# Reading a minibinder's interface with a barstar-domain protein

The target, a barstar (barnase inhibitor) domain-containing protein from Nitrospirota: MSYLQTPKAPWSSLLVLPAGTTAAALVKVQAGFALRVIHGKKCTTPAGLFTEFAHALGFPDYFGHNWDAMEECLADLEWLPAKGYILLLTDAQAVLADDEDEYETLLEILSDAGEAWSKGQAGGGPKAIAFHALFAVSDQEAPKRKHWGIDPAPMPDLPPPTKGRSSRPAKNGRTPQ

The starting design, a helical minibinder of 71 residues: SRAELRNIKKQLRDVRRQMYKKYGEAYLEVMANIEKGDYPTKEMKEVANSPLFKEYERLRALKRKVKKELR

Predicted starting complex, target first:
């Protein structure tokens, strides 16, 4: 989990949870970091997603519930000072599941936020700050989304998946083609 | 510059705060529909035609330009 503490890509990563494992058991947060849980089951539409992000991250009441406003708030967070930010999206298979274009927009917005924080272009100061999103999904639900658009989280201590996968011996850390 | 980008973001935050204070719910409705630009009510049209909203739009365009120059 050490990558979550550094202001370096990847900005969004997939966490496939083995049976009987919660994201809380695998995500260890350094003191002074903000871990915010975003409930993916509330994020099935853009309107629901904006509401859930606003609640989880404490967006101000002038938050306009659109992607431009989302981008600005994620690169601000003046009301939530921290040494780094970790957004844990639970049940990630549900996040904008019926709207591929909006899902891709979410990924772009999160990537732009991570880049801005890493370059001192976010918040009130020039300091590089870690900003990461972690899309958590059970191993049973993960195959139900055909295109995730993000790589597995770089977590070498993660237990192996309980399901057999044909490409495991020739590993480069990616799923089969 | 990076300092210029931070200042633009601060101004955008201030303009949004002012629009919310002045227009309340109508401002939120305009913002939620800003991508389509569909403002059917009189109250939403008042926001969309306001000096504050014009300043907001100007600052958004300026932010995009400054971000492009930093790449």
């Amino acid at each position: 989990m050490s990558y979550l503490q550094t202001p370096k890509a990847p900005w969004s990563s997939l966490l496939v949870l083995p049976a009987g494992t919660t994201a809380a058991a695998l995500v260890k947060v350094q003191a002074g970091f903000a871990l915010r849980v975003i409930h993916g089951k509330k994020c099935t539409t853009p309107a629901g997603l904006f509401t859930e992000f606003a609640h989880a991250l404490g967006f101000p009441d002038y938050f306009g519930h659109n992607w431009d406003a989302m981008e600005e708030c994620l690169a601000d967070l003046e009301w939530l000072p921290a040494k780094g930010y970790i957004l844990l999206l639970t049940d990630a298979q549900a996040v904008l599941a019926d709207d591929e274009d909006e899902y891709e927009t979410l990924l772009e917005i999160l990537s732009d936020a991570g880049e801005a924080w890493s370059k001192g272009q976010a918040g009130g100061g020039p300091k590089a700050i870690a900003f990461h999103a972690l899309f958590a999904v059970s191993d049973q639900e993960a195959p139900k989304r055909k295109h995730w658009g993000i790589d597995p989280a770089p977590m070498p201590d993660l237990p192996p998946p309980t399901k057999g996968r044909s490409s495991r011996p020739a590993k480069n850390g990616r799923t089969p083609q | 510059s990076r300092a210029e980008l931070r200042n633009i973001k601060k101004q955008l935050r201030d303009v949004r705060r002012q629009m919310y204070k002045k227009y309340g719910e109508a401002y939120l409705e305009v913002m939620a529909n800003i991508e389509k630009g569909d403002y059917p009510t009189k109250e939403m049209k008042e926001v969309a035609n306001s000096p504050l909203f014009k300043e907001y739009e100007r600052l958004r365009a300026l932010k995009r330009k400054v971000k492009k120059e930093l790449r």

The site on the target has three main parts: a loop around Tyr62, an acidic stretch from Asp68 to Glu78, and a glycine-rich loop from Gly120 to Pro126. The binder's helix 1 runs across all three, while helix 2 meets the Tyr62 loop and helix 4 faces the acidic stretch.

All structures and binding outcomes here are computed, not measured. Each candidate is compared with its parent, the best design up to that point.

## The acidic stretch and its neighbouring loops

Is the predicted effect of Lys67Asn on affinity positive, negative, or null?

Result: Negative. In the parent, Lys67 on binder helix 4 forms a salt bridge with the target's Glu71. Asparagine is shorter and uncharged, so losing that bridge is a plausible cause, but this candidate cannot be placed reliably on the target.

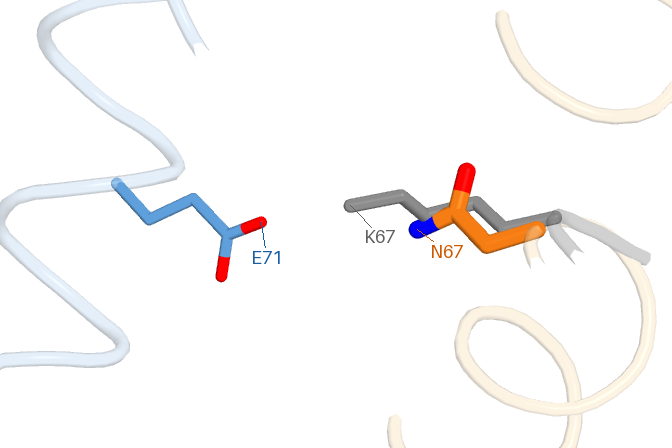
Lys67Asn, overlaid on the parent's pose near target Glu71, with the old side chain gray, the new one orange and the target blue. Each close-up shows one of several predicted models, with close polar atoms joined by dashes; the text goes by what most predictions agree on, which may be fewer bonds.

How does Met31Leu affect the binder's recognition of the target?

Result: Predicted recognition suffers. Met31, on binder helix 2, rests against target Gly64 and hydrogen-bonds to Asn66 through its own backbone. Branched leucine may fit this loop less well than flexible methionine, though there is no trustworthy pose to check.

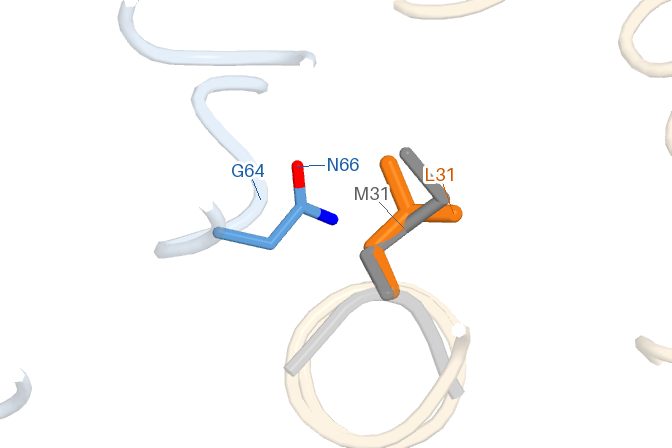
Met31Leu beside target Gly64 and Asn66.

If you try Arg2Asn, what outcome for binding would you anticipate?

Result: A predicted improvement, and this candidate becomes the parent. At the start of binder helix 1, Arg2 simply leans on target Gln121. Asn2 keeps that contact and hydrogen-bonds to Gln121 and the Lys119 backbone, while binder Arg6 gains contact with target Gly125. A short amide seems well matched to the loop's polar edge.

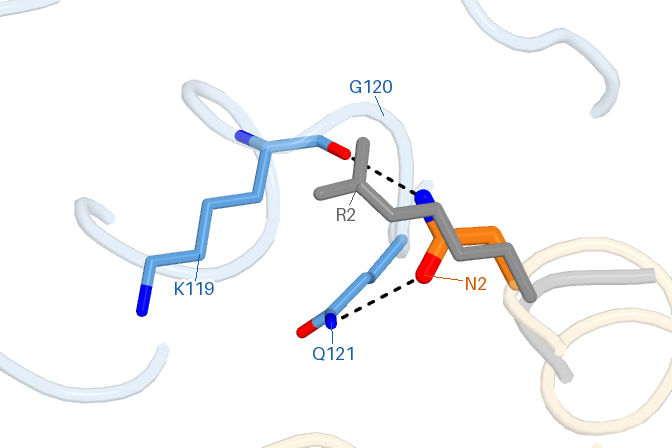
Arg2Asn with target Lys119, Gly120 and Gln121.

Does Arg17Lys help, hurt, or make no difference?

Result: It is predicted to be neutral, so the parent stays. Either side chain lies against target Tyr62 from helix 1. Lysine adds a salt bridge to target Glu78, with no evident benefit.

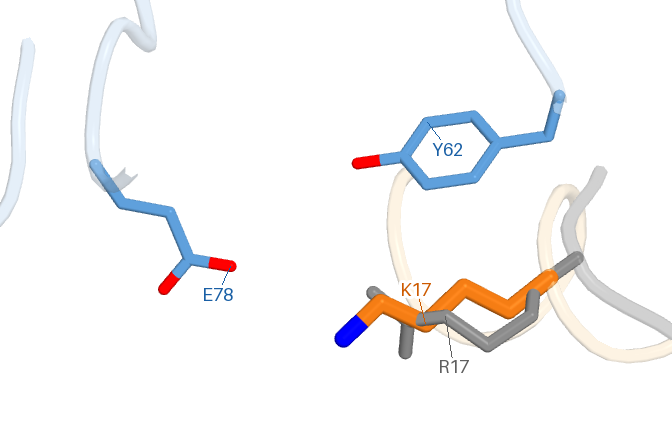
Arg17Lys near target Tyr62 and Glu78.

How would binding shift if the binder took on Tyr27Trp?

Result: It is predicted to weaken greatly. Tyr27, on binder helix 2, sits against target Tyr62 and hydrogen-bonds to its backbone. Tryptophan is bulkier and lacks the hydroxyl, so it may spoil both the fit and the bond. Its own contacts are too uncertain to describe.

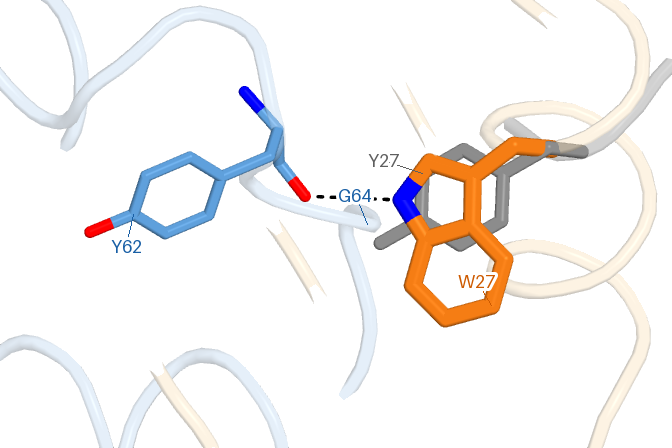
Tyr27Trp beside target Tyr62 and Gly64.

## Where helix 1 meets the glycine-rich loop

Would you expect Lys9Arg to destabilise the complex?

Result: No, the modelled complex is strongly stabilised, and Arg9 joins Asn2 in the parent. Binder Lys9 hydrogen-bonds to the backbone of target Gln121. Arginine keeps that bond, contacts Ala75 and forms salt bridges with Glu71 and Glu72, suggesting that its broad guanidinium group can link the loop to the acidic stretch. Target Glu72 also changes partners, gaining packing from binder Lys63 while losing its Leu12 contact and Arg16 salt bridge.

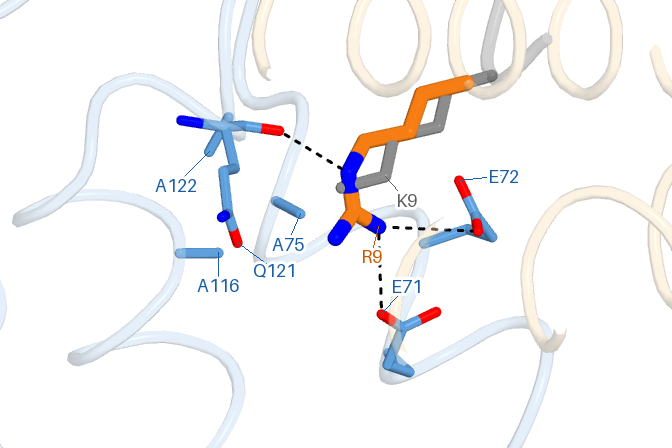
Lys9Arg among target Glu71, Glu72, Ala75 and Gln121.

Is the computed effect of Arg9His on affinity positive, negative, or null?

Result: Negative. Histidine still touches target Ala75 but gives up the bonds to Glu71, Glu72 and Gln121, probably because it is shorter and mostly uncharged. Binder Leu12 and Arg16 recover their earlier interactions with Glu72, apparently without making up the loss.

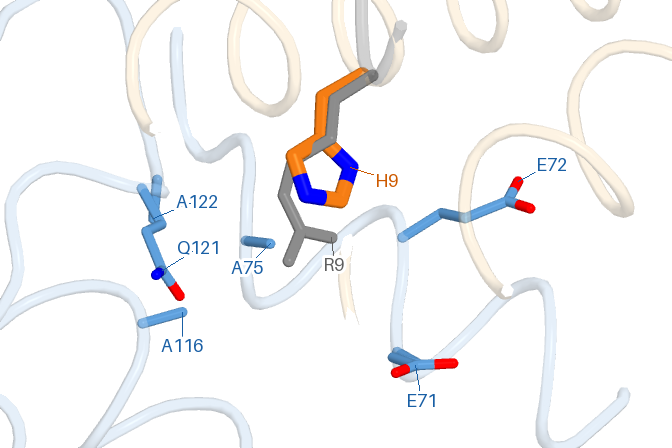
Arg9His with target Glu71, Glu72, Ala75 and Gln121.

What does Asn2Ser do to recognition of the target?

Result: Predicted recognition looks essentially the same, and Asn2 stays. Serine drops asparagine's contacts with target Gly120 and Gln121 but preserves the hydrogen bond to the Lys119 backbone. A small polar anchor may be enough here.

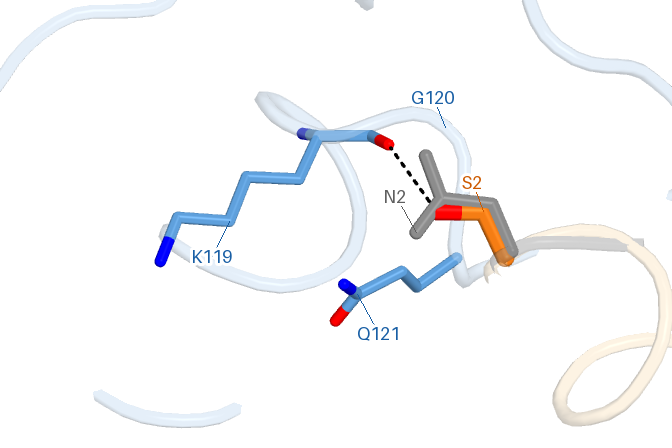
Asn2Ser beside target Lys119, Gly120 and Gln121.

What would you anticipate for binding with Arg9Val?

Result: A large predicted decline. Valine touches target Asp76 and retains none of arginine's contacts. Binder Lys63 also loses its salt bridges to target Glu71 and Glu72, although binder Leu12 and Arg16 re-engage Glu72. A short nonpolar side chain presumably cannot span this polar gap.

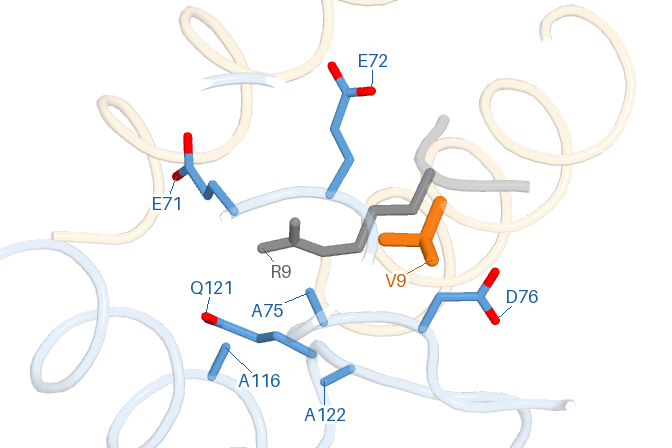
Arg9Val among target Glu71, Glu72, Ala75, Asp76 and Gln121.

How would you rate Asn2Asp with Arg13Lys: helpful, harmful, or neutral?

Result: Neutral in the prediction, so the parent is unchanged. Binder Asp2 loses touch with target Lys119 and Gly120 but still hydrogen-bonds to Gln121. Midway along helix 1, Lys13 preserves arginine's contact with target Tyr62 and its salt bridges to Asp76 and Glu78. Binder Arg17 loses the bridge to Glu78 that it has in this parent. The pair seems to conserve enough of the polar pattern, though the separate effects are unknown.

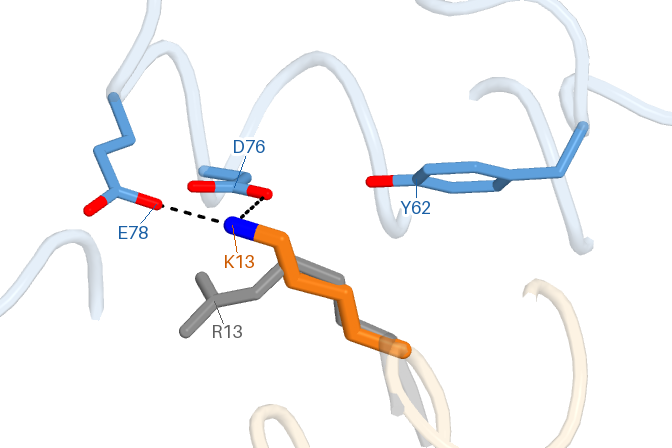
Arg13Lys with target Tyr62, Asp76 and Glu78.

Which way would binding move with Arg6Lys and Arg9His together?

Result: It is expected to weaken. Binder Lys6 trades much of arginine's packing along the glycine-rich loop for added hydrogen bonds to that loop's backbone. His9 only grazes target Ala75 and Gln121, with no salt bridges. Arg9His is unfavorable alone and could account for the decline, which leaves the effect of Arg6Lys unclear.

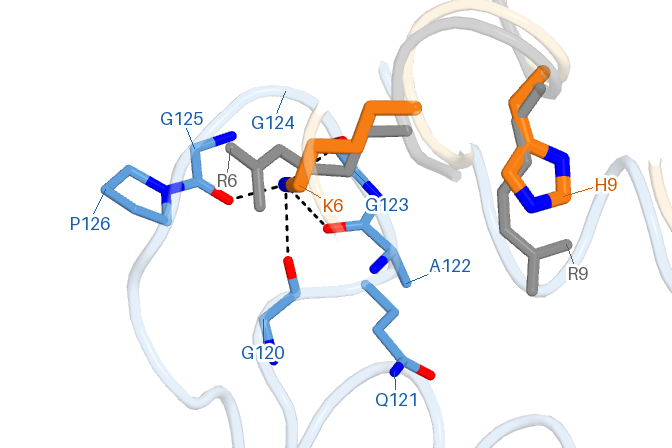
Arg6Lys and Arg9His with the target loop from Gly120 to Pro126.

Would you expect Asn2Ile to make the complex less stable?

Result: Yes, it is predicted to be destabilised. Isoleucine touches target Gln121, but its side chain cannot replace asparagine's hydrogen bonds, which is the likely cost. Binder Arg6 also loses contact with Gln121, and binder Arg17 its bridge to target Glu78.

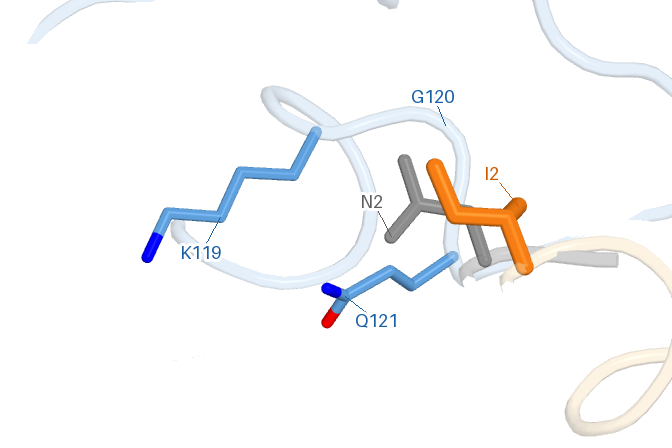
Asn2Ile near target Lys119, Gly120 and Gln121.

## Along helix 1 and across to helix 4

Is the combined effect of Asn2Leu and Tyr20Lys on predicted affinity positive, negative, or null?

Result: Negative. Leu2 contacts target Gln121 without hydrogen bonding, while Lys20, far along helix 1, lies against target Asp61 and Tyr62 as tyrosine does. Binder Arg6 swaps its Gln121 contact for Gly124, and Arg9 leaves target Ala75. The lost polar bonds, the lost aromatic ring, or both could be responsible.

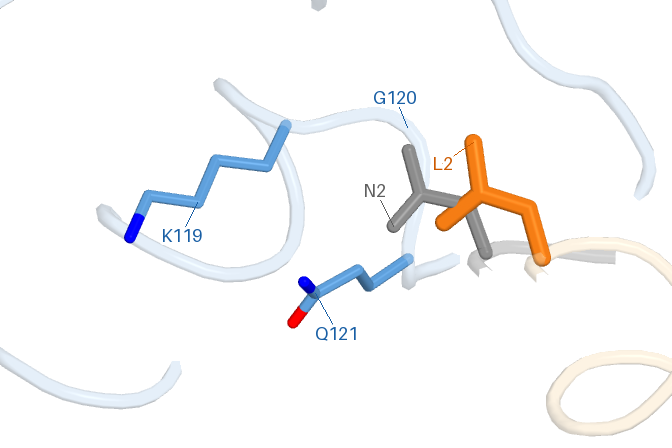
Asn2Leu beside target Lys119, Gly120 and Gln121.

How well does the binder recognise the target with Arg16Ala and Arg17Lys?

Result: Modelled recognition is about the same, and neither mutation is kept. Both helix 1 positions still touch target Tyr62. Position 16 gives up target Glu72, which binder Leu12 picks up. Positions 13 and 17 lose their bridges to target Glu78, and Arg13 also leaves Tyr62. Those Glu78 bridges appear dispensable in this setting.

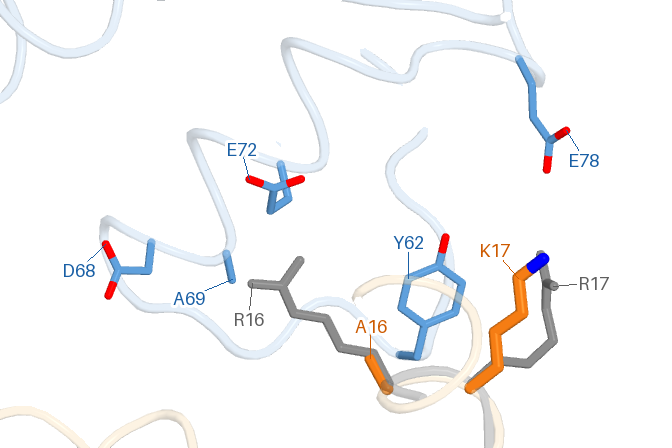
Arg16Ala and Arg17Lys with target Tyr62, Glu72 and Glu78.

If you pair Arg13Lys with Lys63Tyr, what happens to binding?

Result: It is predicted to improve, and both mutations pass into the parent. Lys13 keeps the salt bridges to target Asp76 and Glu78. On helix 4, Tyr63 gives up lysine's bridges to target Glu71 and Glu72 and only brushes Glu71 and Ala75. Binder Arg9 loses its own bridges to those glutamates, instead resting against Glu72 and adding hydrogen bonds to the backbones of target Ala75 and Gly123.

That rearrangement may explain more than tyrosine's faint contacts do. Neither mutation is tested alone, so the credit belongs to the pair.

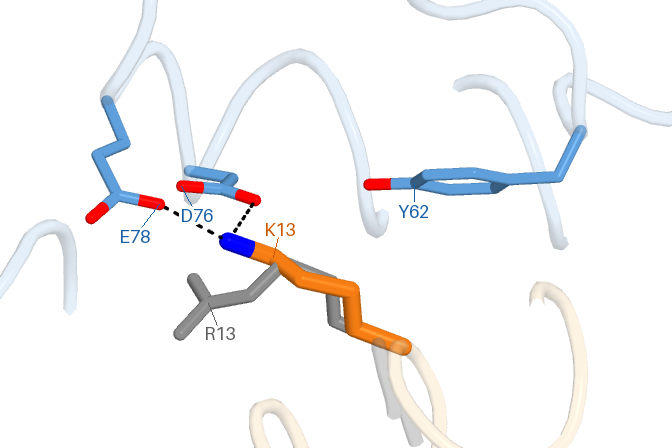
Arg13Lys beside target Tyr62, Asp76 and Glu78.

Does Tyr20Phe help, hurt, or come out neutral?

Result: The prediction is neutral, and Tyr20 stays. Phenylalanine meets target Asp61 and Tyr62 just as tyrosine does, suggesting that the hydroxyl contributes little here.

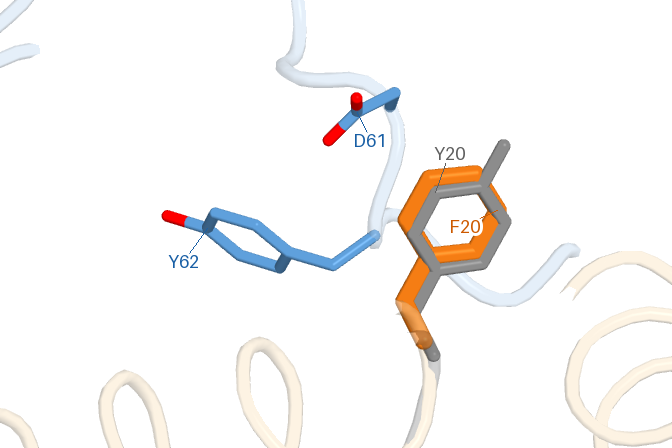
Tyr20Phe with target Asp61 and Tyr62.

How would binding respond to Asn2Gln?

Result: It is not expected to shift, so Asn2 remains. The longer amide loses the hydrogen bond to target Gln121 but still bonds to the Lys119 backbone and touches Gly120 and Gln121, which appears sufficient.

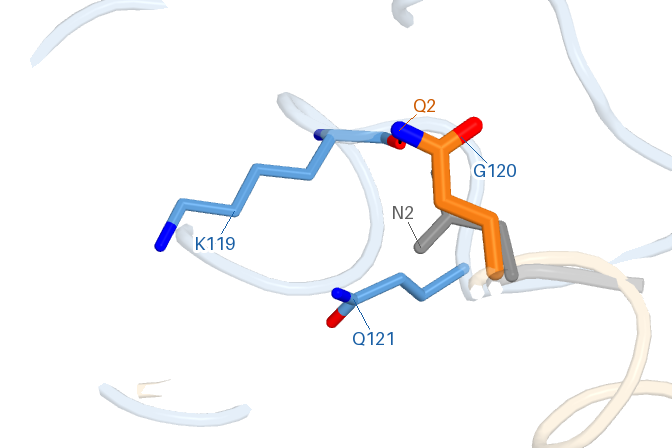
Asn2Gln near target Lys119, Gly120 and Gln121.

## The whole interface

The best design carries Arg2Asn, Lys9Arg, Arg13Lys and Lys63Tyr, and is predicted to bind far better than the starting design.

Its sequence: SNAELRNIRKQLKDVRRQMYKKYGEAYLEVMANIEKGDYPTKEMKEVANSPLFKEYERLRALYRKVKKELR

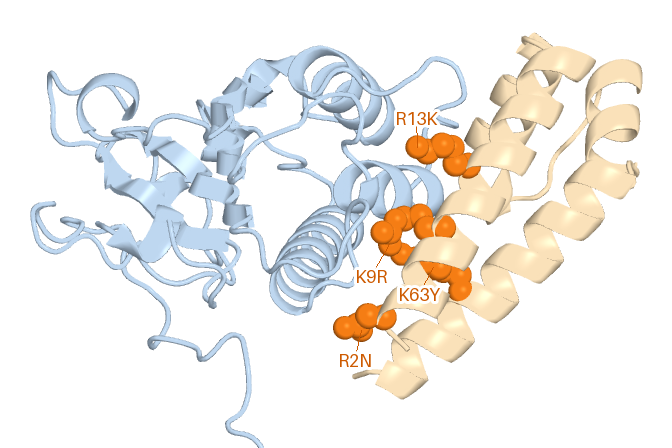
The whole complex, with the target pale blue, the binder pale orange and the side chains that differ from the start as orange spheres.

## What this target wants from a binder

The predictions strongly favor arginine at binder position 9, between the target's acidic stretch and glycine-rich loop. Lysine, histidine and valine all fare worse. Reach and versatile hydrogen bonding probably matter more than charge alone, since Arg9 has no salt bridges in the best design.

At binder position 2, they favor a small or medium polar side chain that hydrogen-bonds to target Lys119 or Gln121. Asparagine, serine and glutamine are comparable, and aspartate is tolerated alongside Lys13. Arginine and isoleucine are best avoided, as is leucine paired with Lys20.

Against the target's Tyr62 loop, the predictions favor keeping binder Tyr27 and Met31, where even the similar tryptophan and leucine are costly, tryptophan especially. Binder position 20 accepts either tyrosine or phenylalanine.

Facing the acidic stretch, they favor positive charge in particular places. Binder Lys67 is preferred to asparagine, yet Arg16 can be given up alongside Arg17Lys, and Lys13 with Tyr63 beats a more highly charged pair. Where a side chain sits and what it can reach appear to matter more than adding salt bridges.